# Swapping side chains on a nanobody against isoprenyl transferase

The target is a bacterial isoprenyl transferase. The binding site is a mostly helical surface, with hydrophobic side chains lying beside polar and charged ones.

Target sequence: MTILPKHVAVIMDGNGRWAQAHGHPRIYGHTVGTEKVEEIIRAAADTGIRYLTLYAFSKENWQRPKAEVNFLMSLLSSYLDKKAQLFITEGLVFRTIGRTEDLPKPIREKMGRLAEQTRHHKGMTVIFAVSYSSRLEIADACRKIACDVRDGKLKAEDITEKTVAGYLDTADIPDPDLLIRTSGEMRISNYLLWQISYAELYFTEKYWPEFGREDFMKALEEYQNRERRFGKTEAQAGAAAIAARQSAAKKPHGEGER

Starting nanobody (VHH): QVQLVESGGGSVQAGGSLRLSCAASGSISSFRLLAWFRQAPGKGREGVAVINGGTIYADAVKGRFTISQDNAKNTLYLQMNSLKPEDTAMYYCAADNIELLEDLGGLDLLIDYWGQGTQVTVSS

Predicted structure:
């Protein structure tokens, strides 16, 4: 592939529905989905992607049944205990975004240690969005800006798009070029609302436990095809638009679930 | 690689007692988590008792079962008293290097090291 996204963002959806479709409790789907995370991290790193952001746990996910939330916390803790070595051996950078203070103290400490151990690595940066809400992130940025204006650190008339971006959790991370969502749902779910303004959106019917290296490579190929089309002449683009209108728009299948 | 082997299962009448043992090929003191699980016919595998800094018991066995370890003998035990027919199950020894944060729900899905199990049958 000659045109690659620098930053890929992923909504890993469909674990629960996949498990239920296979006669298993919903929490079983989360364990299988966690195994898939390593496969996709390796696929992205091998391809030369520089940033991979994974929607691991939304702020809204706290509203799930307590037993499921407790299991997801234990699963995350277990992942950090067992899979942190991947980041060491592969030279990956580990980072988090979101309200990590909402997480149990042992998990916060494990994430902090891994982030510090890996901060100077040269490989791909993997960002886990945990207890994350884009709307809350933007509100927090607004509050911080307001405080800095009040304190004379910033003039209101100097606020630009770059200013706002500089107050987000992703201030030192380039915006995603490609957003992938599994499980057939075609929506954003409060994920990186500011940052994805120019991202290509890729939706697949596969549930996350079914989304492997081949599927990830297909998403990258589609990204490359879209980028090539932007370079075509207006006549070629016009012909492609007519053909695409004659085809049915891709529709979501089933309901997404994490 | 650690191997876990259970023993001490068998048949007993309700109200009786059994002690299960689990021998390890490696040092059990090196694990953060040591546990007993059980699986009754037609049911999922459920946590019974766990050592992870402290001890945690399933509600159904509290006050009747005691988990313990003897590092010198490299053995994990489950003392089962006042046995009931609903305790009939295959009992599994388990170990891992994870930290248990919450209750026992779904813990079986997180554990890597398992014994082959020992049958406990409690007749009414």

Numbering runs sequentially along each chain, without an antibody scheme. All structures and binding effects here are computed, and only experiments could confirm them.

The binder starts out relying on its CDR3 loop, whose leucines meet hydrophobic patches while acidic residues pair with target lysines. Each step is compared with the baseline, the best design up to that point.

## Step 1: R32N and D96Y

Swapping in R32N and D96Y gives a large predicted loss. In the baseline, binder Arg32 in CDR1 forms a salt bridge with target Asp81, and binder Asp96 in CDR3 forms one with target Lys82. Neutral replacements cannot keep these charge pairs, but the variant has no reliable placement, so either swap could be responsible.

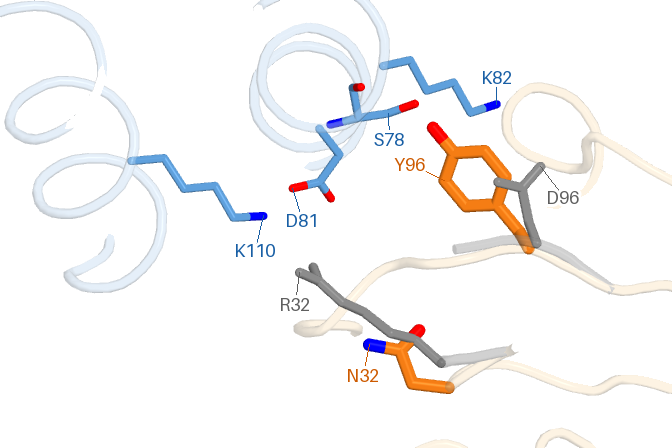
R32N and D96Y overlaid on the baseline pose near target Asp81, Lys82 and Lys110, with old side chains gray, new ones orange and target residues blue. These views use one predicted model apiece and draw its polar contacts as dashes; only those that persist from model to model count as bonds in the text.

## Step 2: L109E and D112S

With L109E and D112S, both in CDR3, the design scores far below the baseline. Binder Leu109 normally nestles against target Ile27, Tyr28, Thr31 and Phe71, while binder Asp112 pairs with target Lys82. The new contacts are uncertain, but pushing a charge into a greasy patch and removing a salt bridge are both plausible costs.

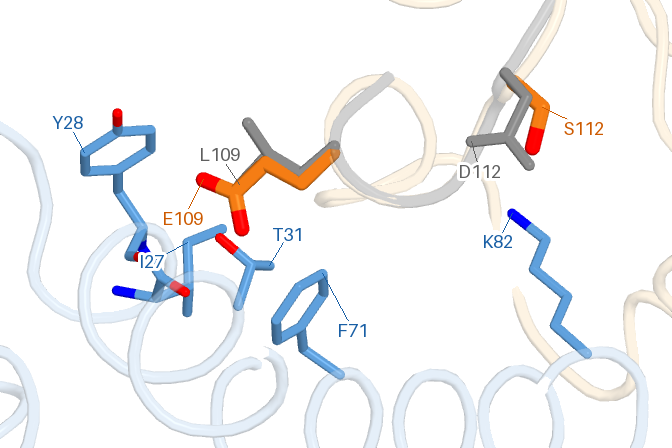
L109E and D112S overlaid on the baseline pose beside target Ile27, Tyr28, Thr31, Phe71 and Lys82.

## Step 3: L101F and E102Y

The CDR3 swaps L101F and E102Y bring a predicted gain and enter the baseline. Binder Glu102 rested only on target Asn70. Tyrosine also reaches target Met73, Ser74, Pro104 and Ile107, with a backbone hydrogen bond to Ser74.

Binder Phe101, however, gives up leucine's packing on target Ser77, Pro106 and Ile107 and merely grazes Ser74. Binder Arg32 also loses its salt bridge. The broad tyrosine ring probably outweighs these losses.

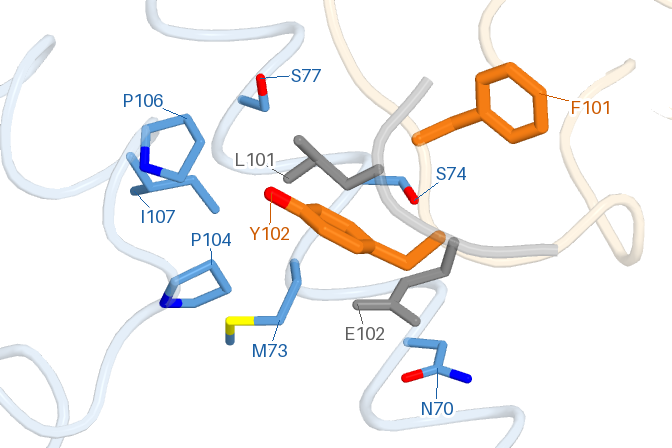
L101F and E102Y among target Asn70, Met73, Ser74, Pro106 and Ile107.

## Step 4: N52Q and F101L

Adding N52Q and reverting with F101L is expected to help, so both are carried forward. Binder Leu101 regains target Ser77, Pro106 and Ile107, and binder Arg32 recovers its salt bridge. Binder position 52, in CDR2, makes no lasting contact before or after, which makes leucine the likelier contributor.

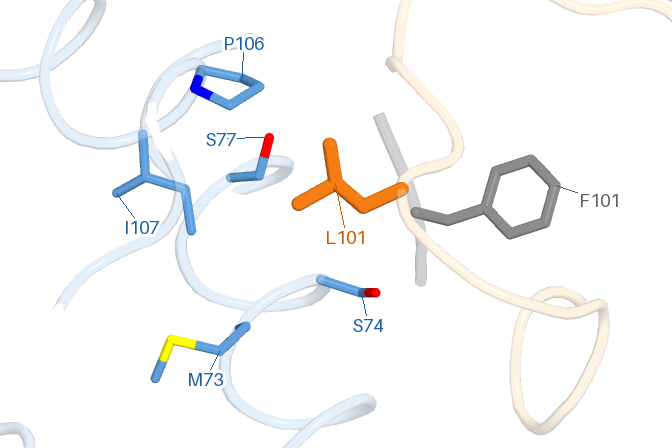
F101L beside target Ser77, Pro106 and Ile107.

## Step 5: L101T and I111L

Together, L101T and I111L are expected to hurt badly. Binder Thr101 only brushes target Ser74, perhaps being too short and polar to fill leucine's place. Binder position 111 loses its faint contact with target Lys82. A new hydrogen bond from binder Asp103 to target Asn70 apparently cannot compensate.

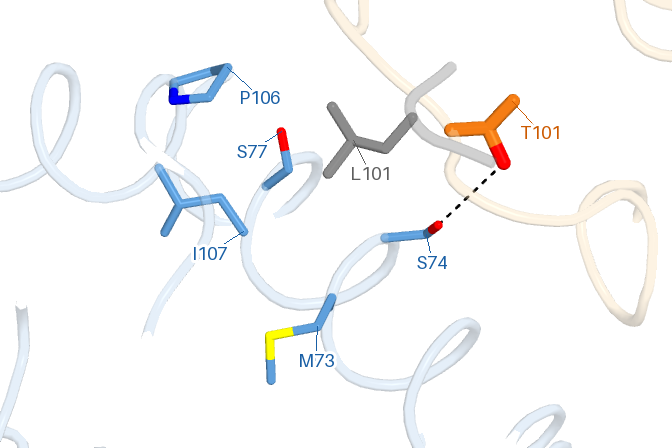
L101T near target Ser74, Ser77, Pro106 and Ile107.

## Step 6: L101R and G106N

A large predicted loss follows L101R and G106N. Arginine brings charge to where binder Leu101 met the nonpolar target residues Pro106 and Ile107. Asparagine adds a polar group where binder Gly106 skimmed target Ile27 and Phe71. Either mismatch may matter, and the variant's position on the target is unresolved.

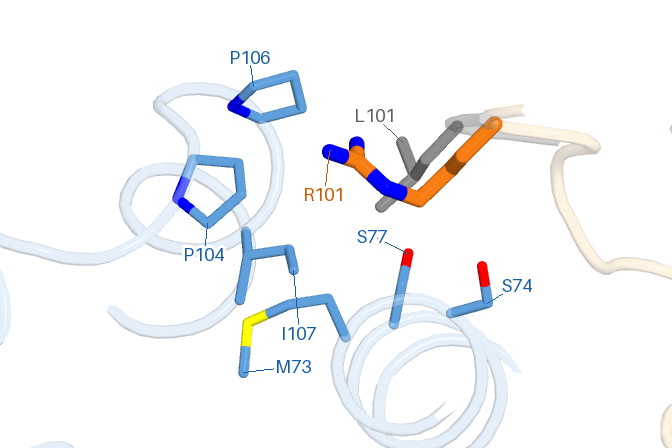
L101R near target Met73, Ser77, Pro106 and Ile107.

## Step 7: R32Y and D96S

The R32Y and D96S variant scores far below the baseline. As in step 1, the binder loses charges that paired with target Asp81 and Lys82, and no dependable complex emerges. A similar result with different replacements suggests that something removed was important.

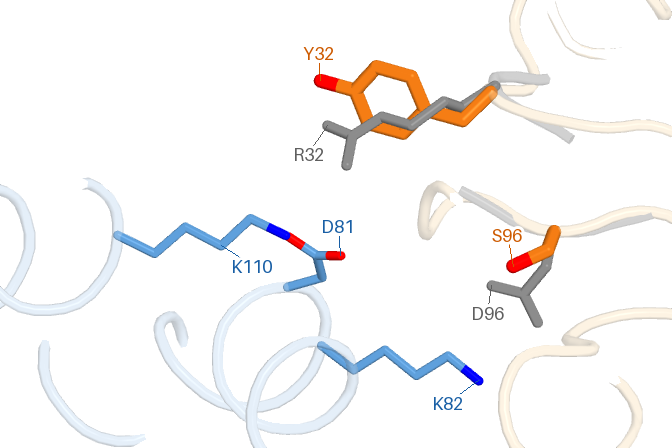
R32Y and D96S overlaid on the baseline pose near target Asp81, Lys82 and Lys110.

## Step 8: Y102Q and D112W

Combining Y102Q with D112W produces a steep predicted loss. The binder gives up the ring that lay against target Asn70 and Met73, along with a salt bridge to target Lys82. With no trustworthy structure and both swaps made together, their costs cannot be separated.

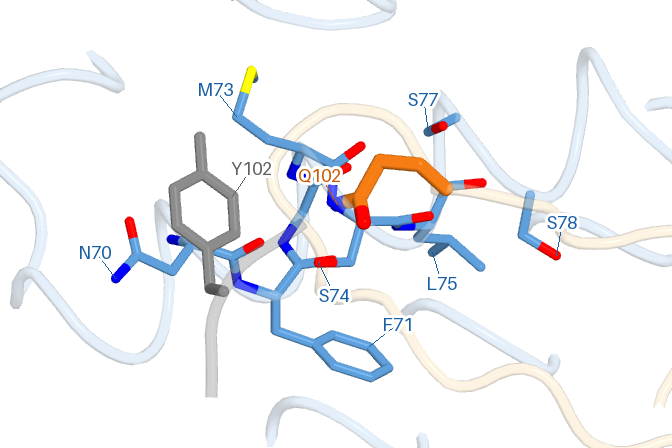
Y102Q overlaid on the baseline pose beside target Asn70, Met73 and Ser74.

## Step 9: L101I and L110Y

The pair L101I and L110Y is expected to hurt greatly. Binder Leu110 sits against target Phe71, Ser74 and Leu75 and makes a backbone hydrogen bond to Lys82. Tyrosine may be too bulky there, and isoleucine's branching may fit binder position 101 poorly, though the variant's geometry is too uncertain to tell.

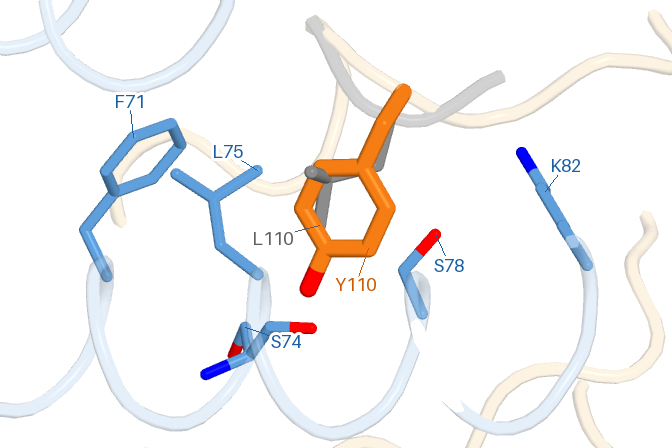
L110Y among target Phe71, Ser74, Leu75 and Lys82.

## Step 10: L101F and L109H

Carrying L101F and L109H, the design scores far below the baseline and cannot be placed reliably. Histidine is more polar than leucine and probably suits the patch around target Ile27, Tyr28 and Phe71 less well. Binder Phe101 was compatible with a gain in step 3, so suspicion falls more on His109.

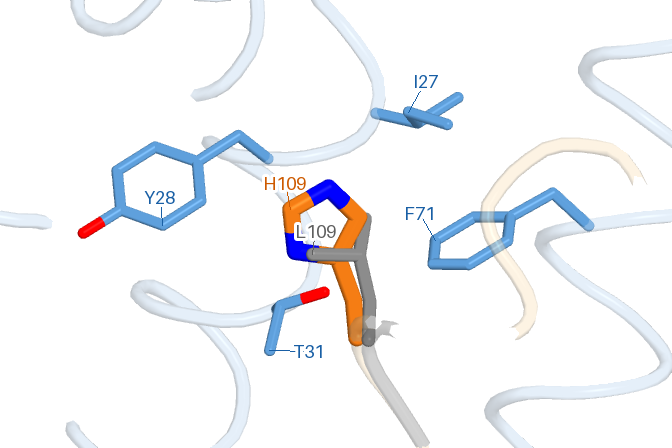
L109H beside target Ile27, Tyr28, Thr31 and Phe71.

## Step 11: R32N and I56K

R32N with I56K yields a predicted gain, and both join the baseline. Binder Asn32 loses the salt bridge to target Asp81 but also escapes a like charge, target Lys110. Neither it nor binder Lys56 in CDR2 holds a steady contact, so the contacts do not clearly explain the gain. Since binder Arg32 is dispensable here, losing Asp96 becomes the likelier problem in steps 1 and 7.

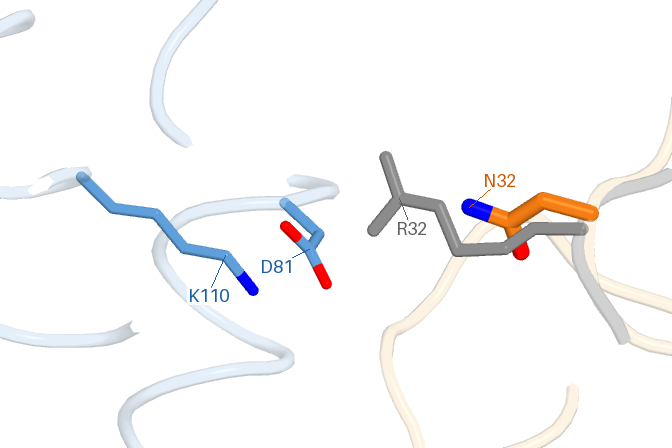
R32N near target Asp81 and Lys110.

## Step 12: I98F and L101F

Introducing I98F and L101F leads to a predicted loss. Binder Phe98 keeps isoleucine's packing on target Ser78 and Lys82 and adds Asp81. Binder Phe101 retains leucine's partners this time, and binder Glu99 gains a backbone hydrogen bond to target Ser77. These contacts leave the loss unexplained: touching more of the target need not mean fitting it better.

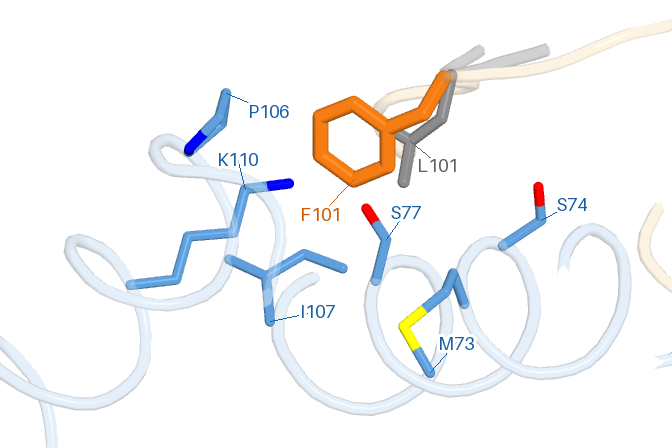
L101F beside target Ser77, Pro106 and Ile107.

## Step 13: N32K and G106Y

N32K and G106Y score about level with the baseline and are not kept. Binder Lys32 just reaches target Asp81. Binder Tyr106 packs against target Ile27 and Phe71, which glycine only skimmed, but binder Leu109 loses its hold on Ile27. One contact may simply replace another.

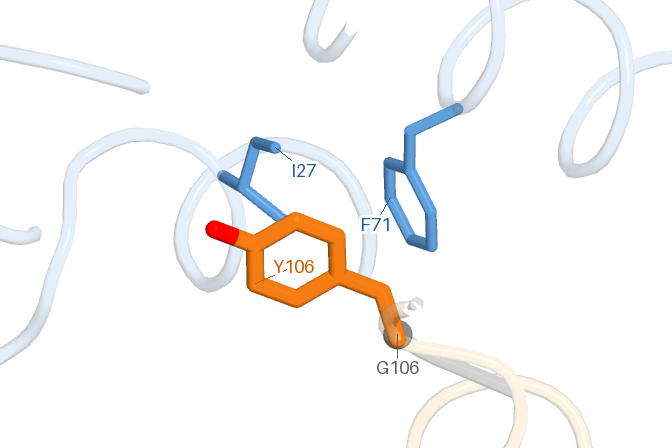
G106Y next to target Ile27 and Phe71.

## Step 14: G106V and I111F

For G106V with I111F, the predicted loss is large. Binder Val106 leans on target Phe71, while binder Phe111 loses isoleucine's light touch on target Lys82. Such small contact changes explain little. Binder Ile111 was also replaced in step 5 and might support the loop's shape, though neither step isolates it.

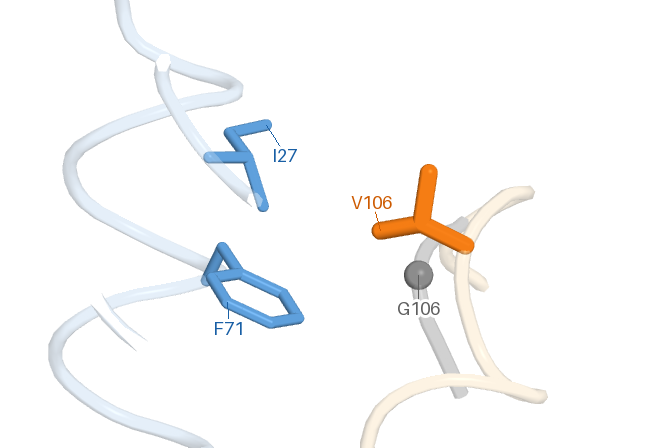
G106V next to target Ile27 and Phe71.

## The design with R32N, N52Q, I56K and E102Y

The best design overall comes from step 11. It scores far above the start, and its interface is predicted with moderate confidence.

Final sequence: QVQLVESGGGSVQAGGSLRLSCAASGSISSFNLLAWFRQAPGKGREGVAVIQGGTKYADAVKGRFTISQDNAKNTLYLQMNSLKPEDTAMYYCAADNIELLYDLGGLDLLIDYWGQGTQVTVSS

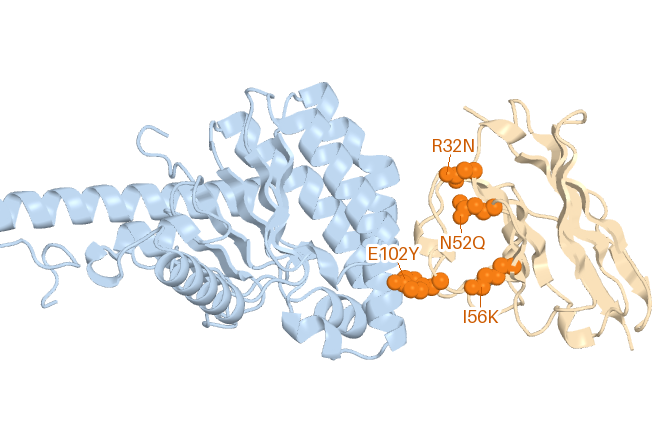
The final complex, with the target pale blue, the binder pale orange, and the R32N, N52Q, I56K and E102Y side chains as orange spheres.

## What this target wants from a binder

The predictions favor an interface carried by CDR3. Binder leucines suit the hydrophobic patches: Leu101 on target Pro106 and Ile107, Leu109 around target Tyr28 and Phe71, and Leu110 on target Phe71 and Leu75. Binder Tyr102 lays an aromatic ring on target Asn70 and Met73, while binder Ile98 covers target Ser78 and Lys82.

Acidic side chains are favored opposite the lysines, with binder Asp96 and Asp112 meeting target Lys82, and binder Glu99 meeting target Lys110.

Because swaps came in pairs, individual preferences remain inferences. Within that limit, the predictions argue against neutralizing binder Asp96 or Asp112, making the interface leucines polar or bulkier, or replacing binder Ile111.